# Side-chain changes in a minibinder against a Rieske iron-sulfur subunit

A glutamine stands out at this site, set in a loop between a histidine and a glycine, with cysteines and a patch of acidic residues nearby. The target was the Rieske iron-sulfur subunit of the cytochrome bc1 complex from Nocardioidaceae, and the binder was an 80-residue helical miniprotein. Nothing here was measured: the complexes were predicted, and each outcome came from scoring the modelled interface.

Target sequence: MPAKATRRTVLRGALLTGAVMPVLAACGAEDDTSSPSGESTAGGEVIASTDDVPEGGGLIVEDSEVVITQPKAGTFLGFTSICTHQGCQVAEVADGSINCNCHGSKFSIQDGSVVSGPATAPLAEAPLVVSDKEIILA

Starting binder: SEEEYVRRLEEFLEREGIRDRRLRRALRRLFREALRGEDAYEANRAFLRAAAREFRRAGMKPSARFKRFIRQLIADYHGP

In the starting model, binder helix 3 lay against the target loop that carries this glutamine, Gln86. Helix 4 reached toward the target's Glu62 and Glu65, and the binder's C-terminal tail met Gln86 and His103. Each variant carried one substitution and was compared with the baseline, meaning the best design up to that point.

## 1. Tyr41 to His

Changing binder Tyr41 to His gave a variant far inferior by the score. The tyrosine, on helix 3, had rested against the target's Thr84, Gln86 and Gly87, whereas the histidine variant could not be placed reliably on the target. Histidine is aromatic too, but its ring is smaller and more polar, and it probably covered this stretch of loop less well. Tyr41 stayed.

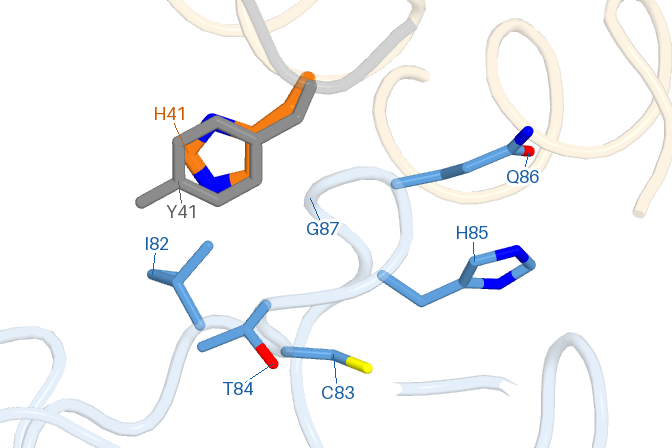
Binder Tyr41 to His beside target residues Ile82 through Gly87, with the old side chain in gray, the new one in orange and the target's residues in blue. Each close-up shows one of several predicted models, with close polar atoms joined by dashes; the discussion ignores those that don't recur across predictions.

## 2. Arg68 to Ala

With Arg68 changed to Ala, the design was much inferior to the baseline. From helix 4, the arginine had lain against target Glu62 and formed a salt bridge with it. The alanine variant had no dependable binding mode. A methyl group offers neither the reach nor the positive charge to pair with that carboxylate, a likely reason for the loss. The arginine was kept.

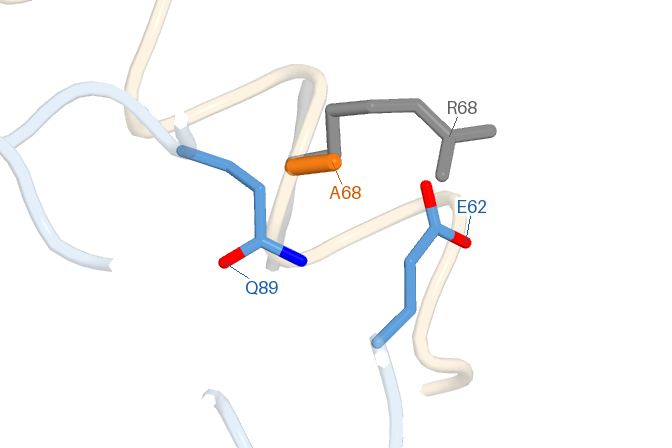
Binder Arg68 to Ala, with target Glu62 and Gln89.

## 3. Tyr41 to Gly

Tyr41 to Gly was also inferior by a wide margin. Glycine left no side chain to cover the target's Thr84, Gln86 and Gly87, and the predicted placement became uncertain. Since glycine also tends to destabilize helices, the loss of contact surface and a looser helix 3 could both have contributed. The baseline was unchanged.

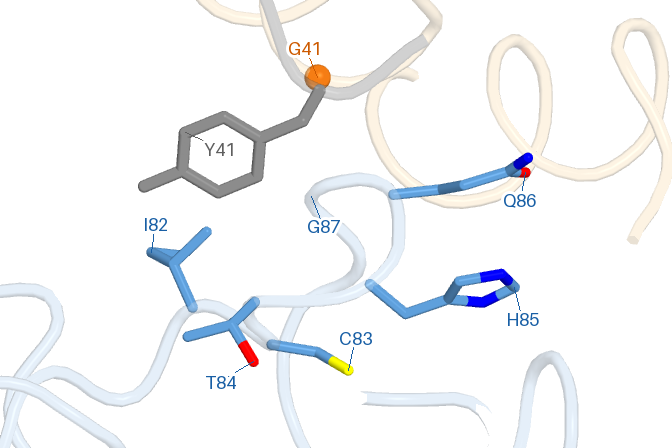
Binder Tyr41 to Gly, shown against target Ile82 through Gly87.

## 4. Tyr41 to Phe

Replacing Tyr41 with Phe left the score about level. Phenylalanine met the same target residues as tyrosine: Thr84, Gln86 and Gly87. The two side chains differ only by a hydroxyl, so this comparison, together with the histidine and glycine results, suggested that the six-membered ring did the useful work. With no clear gain, Tyr41 remained.

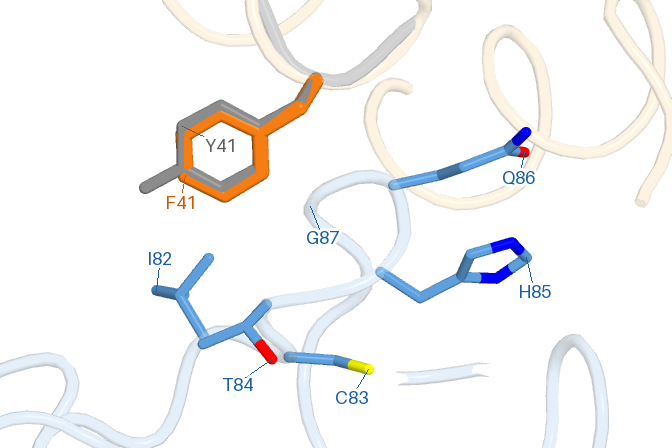
Binder Tyr41 to Phe near target Ile82 through Gly87, with the old binder laid onto the new pose.

## 5. Pro80 to Thr

The Pro80 to Thr variant proved far inferior. Proline, the binder's last residue, had nestled against target His103, and with threonine the prediction no longer settled on a trustworthy complex. A proline ring makes a compact nonpolar partner for an aromatic side chain and also restrains the backbone. Either property may have mattered at an otherwise mobile chain end. Pro80 was retained.

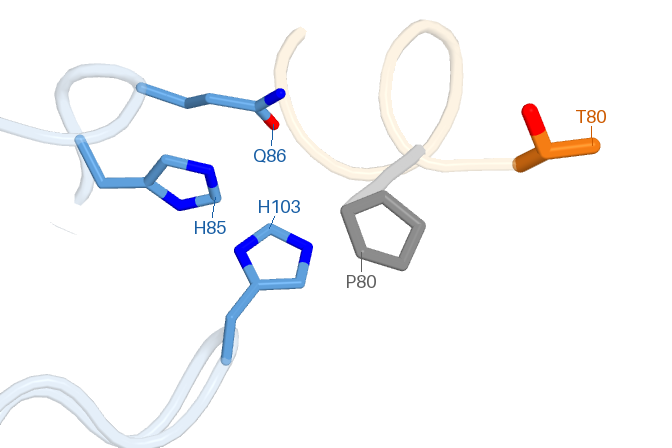
Binder Pro80 to Thr with target His85, Gln86 and His103, the variant laid onto the earlier design's pose.

## 6. Gly79 to Tyr

Putting Tyr in place of Gly79 made the design greatly inferior by the score. This tail glycine had hydrogen-bonded to target Gln86 through its backbone, and the tyrosine variant yielded no reliable arrangement. Tyrosine has the same backbone bonding groups, so its bulk or its effect on the tail's shape was the more plausible problem. The substitution was dropped.

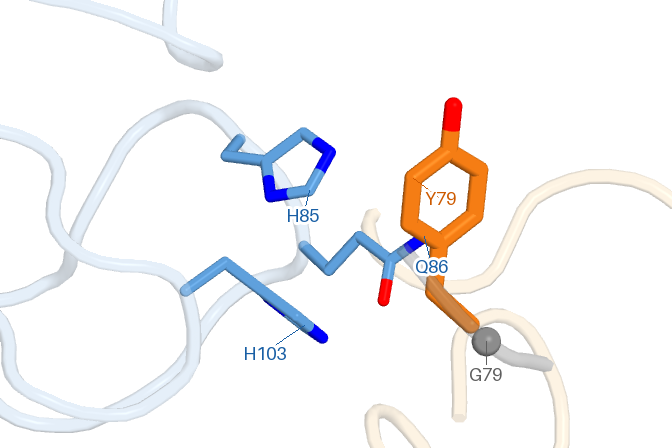
Binder Gly79 to Tyr with target His85, Gln86 and His103, the variant overlaid on the earlier design's pose.

## 7. Ala64 to Asp

Ala64 to Asp came out markedly inferior. The alanine, on helix 4, had sat against target Glu62. Aspartate still touched that residue, but it brought a second negative charge close to the glutamate. Repulsion was the natural explanation, as a small neutral side chain can occupy this spot without that cost. Ala64 stayed.

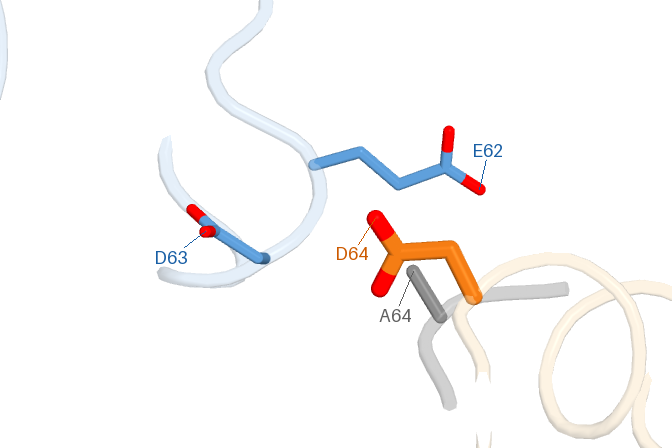
Binder Ala64 to Asp beside target Glu62 and Asp63.

## 8. Ala40 to Leu

When Ala40 became Leu, the result was far inferior to the baseline. Alanine on helix 3 had fitted against target Gln86, while the leucine variant could not be docked with confidence. Extra hydrophobic surface helps only where there is room for it, and here the larger side chain probably crowded the glutamine. The alanine was kept.

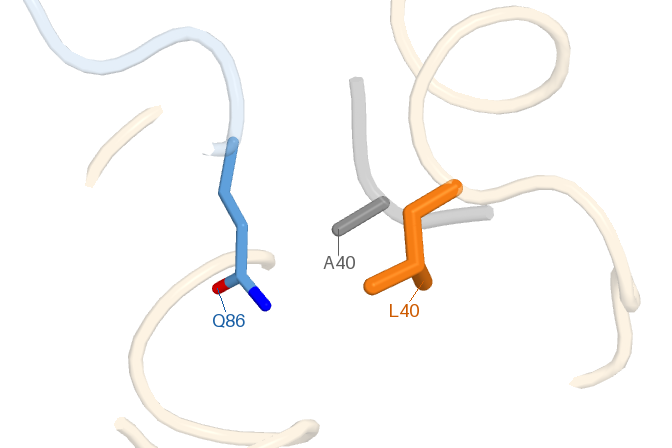
Binder Ala40 to Leu at target Gln86, with the variant laid onto the earlier design's pose.

## 9. Arg71 to Gln

Substituting Gln for Arg71 produced a heavily inferior score. This helix 4 arginine had formed a salt bridge with target Glu65, hydrogen-bonded to the backbone of Gly87, and lain along Ile82, Gly87 and Cys88. With glutamine, no credible pose emerged. Glutamine can donate hydrogen bonds, but it is shorter and uncharged, so it presumably could not link the acidic residue and the loop in the same way. Arg71 remained.

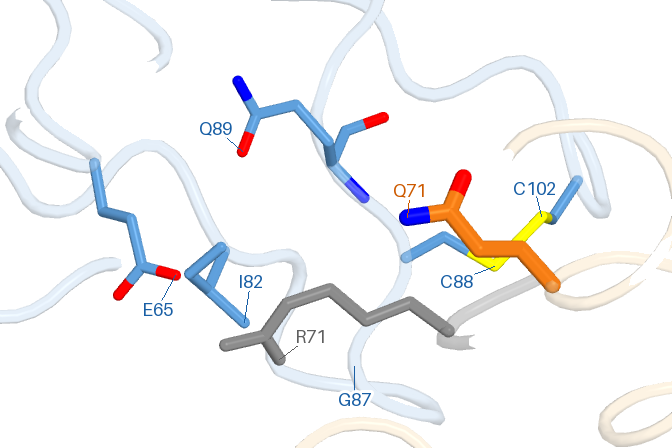
Binder Arg71 to Gln among target Glu65, Ile82, Gly87, Cys88, Gln89 and Cys102.

## 10. Gly79 to Pro

Gly79 to Pro was superior by the score and became the new baseline. The backbone hydrogen bond to target Gln86 was present before and after, so the contacts alone did not explain the gain. Proline has no backbone NH, which implies that the bond used its carbonyl oxygen. Its ring may have held the tail in a suitable shape, something the bulkier and less restrictive tyrosine would not have done.

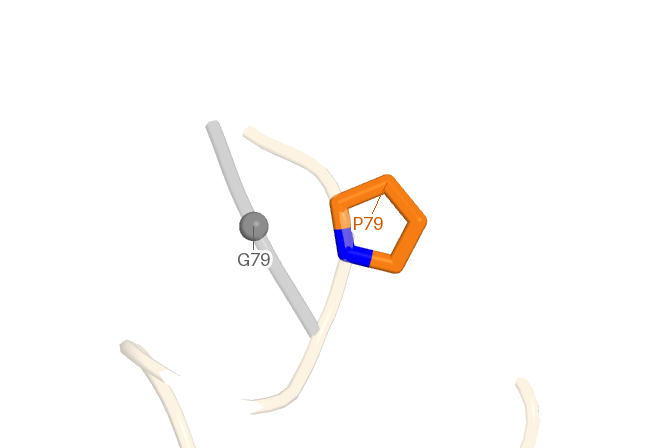
Binder Gly79 to Pro, with the old binder laid onto the new pose and no target residue close enough to be drawn.

## 11. Asn44 to Thr

The Asn44 to Thr variant was inferior to the new baseline. From helix 3, asparagine had hydrogen-bonded to the backbone of target Gln86, whereas threonine only grazed that residue. Threonine is polar, but its hydroxyl sits closer to the helix than the asparagine amide does and apparently could not make the same bond. Asn44 was kept.

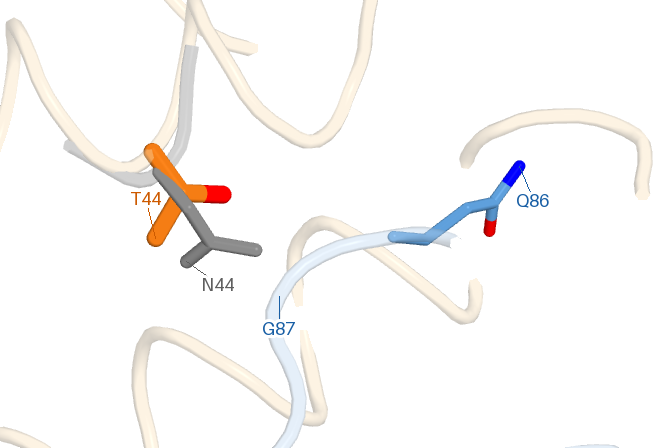
Binder Asn44 to Thr, with target Gln86 and Gly87.

## 12. Gln72 to Met

By the score, Gln72 to Met was far inferior. In the baseline, this helix 4 glutamine rested against target Cys102, while methionine made only glancing contact with Cys88 and Cys102. The binder also moved on the target: its Ala75 came against Gln86, and its Pro79 lost the backbone hydrogen bond to that residue. The cost may therefore have come from the wider rearrangement as much as from the local contact. Gln72 stayed.

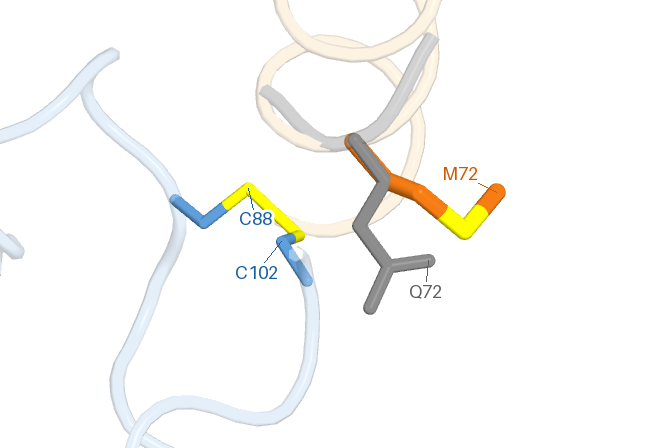
Binder Gln72 to Met near target Cys88 and Cys102.

## 13. Glu16 to Gly

Changing Glu16 to Gly made no appreciable difference to the score. The position lay on helix 1, and neither residue made a consistent contact with the target, which fitted the neutral result. That said little about whether the free binder would fold as well with glycine in a helix. The substitution was not carried forward.

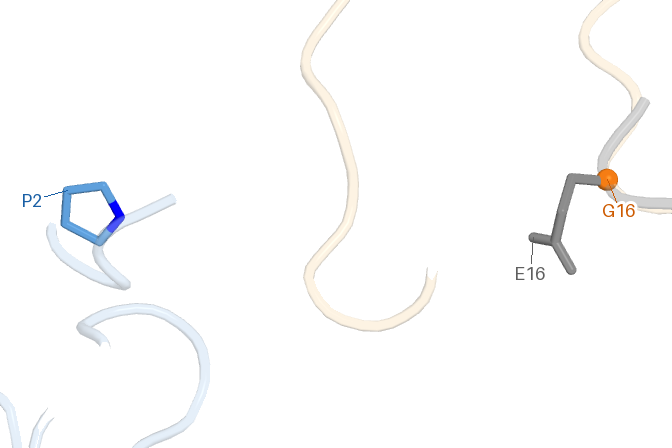
Binder Glu16 to Gly, with target Pro2.

## 14. Asn44 to Leu

Leu in place of Asn44 was inferior, and by a large margin. The asparagine's hydrogen bond to the backbone of target Gln86 gave way to a complex too uncertain to interpret. Leucine resembles asparagine in shape, but its side chain cannot hydrogen-bond. Together with the threonine result, this suggested that the position needed both a polar group and the reach to deliver it. The baseline stood.

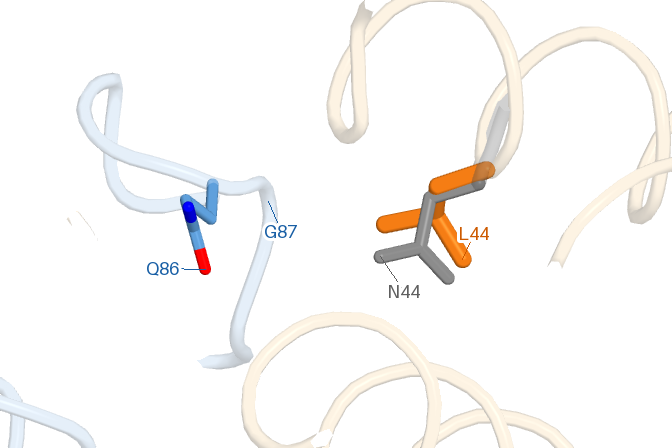
Binder Asn44 to Leu with target Gln86 and Gly87, the variant laid onto the earlier design's pose.

## 15. Arg45 to Gln

Arg45 to Gln gave a superior design, which took over as the baseline with Pro79 still in place. The arginine, on helix 3, had made no lasting contact with the target, and glutamine just brushed Ile82. A shorter, neutral side chain may have sat more easily beside that hydrophobic residue, although so light a touch did not fully account for the improvement.

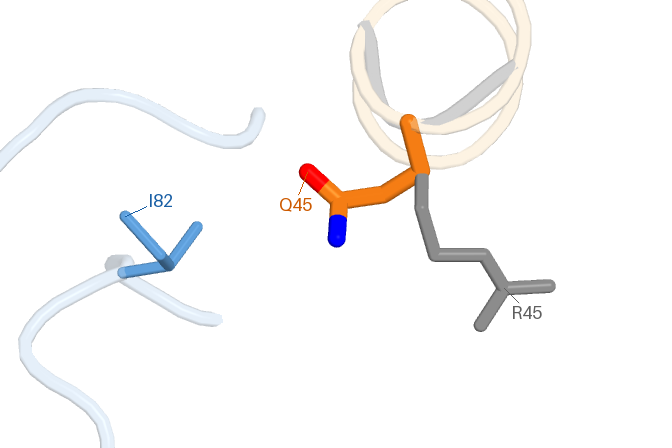
Binder Arg45 to Gln near target Ile82, with the old binder laid onto the new pose.

## 16. Lys67 to Asn

The variant with Lys67 changed to Asn was superior by the score, and the substitution joined Pro79 and Gln45. Lysine on helix 4 had only skimmed the target's Asp63 and Glu65, and asparagine kept a faint contact with Glu65 alone. These contacts did not explain the gain. The lysine had formed no salt bridge, however, which may be why a positive charge was dispensable so near two acidic residues.

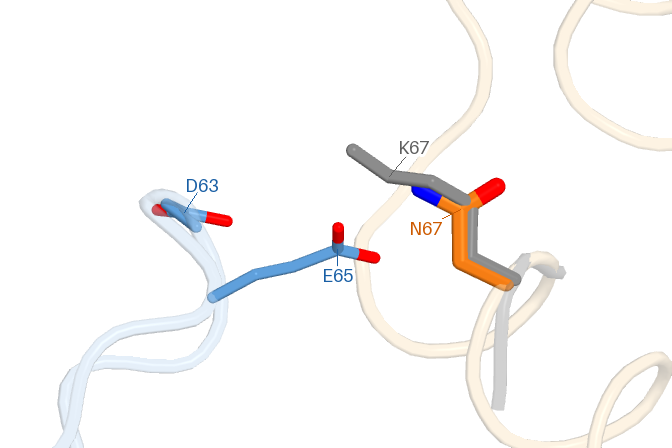
Binder Lys67 to Asn beside target Asp63 and Glu65.

## The overall best design

Best design sequence: SEEEYVRRLEEFLEREGIRDRRLRRALRRLFREALRGEDAYEANQAFLRAAAREFRRAGMKPSARFNRFIRQLIADYHPP

This design combined Arg45 to Gln, Lys67 to Asn and Gly79 to Pro. It was far superior to the starting binder by the score, and its interface was predicted with confidence. All the main starting contacts survived, alongside that of binder Gln72 with target Cys102.

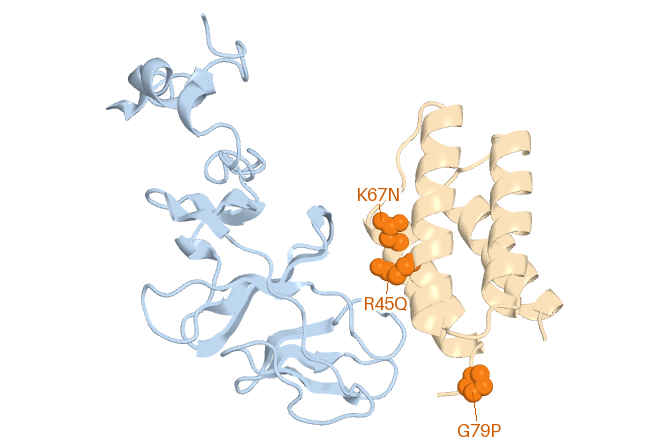
The whole final complex, with the target in pale blue, the binder in pale orange and the side chains that differ from the start as orange spheres.

## What this target wants from a binder

Around target Gln86, the predictions favored a small side chain at binder position 40, a tyrosine or phenylalanine ring at 41, and the hydrogen-bonding amide of asparagine at 44. At the acidic patch, they favored arginines at 68 and 71, paired with target Glu62 and Glu65, and a small neutral residue at 64. Glutamine at 72 suited target Cys102, and prolines at 79 and 80 suited the tail's contacts with Gln86 and His103. At the fringe, neutral amides at 45 and 67 were preferred to the original basic residues.

The models argued against leucine at 40, tyrosine at 79, methionine at 72, threonine at 80 and a negative charge next to target Glu62. They also disfavored shrinking the ring at 41, or giving up the amide at 44 or either salt-bridging arginine.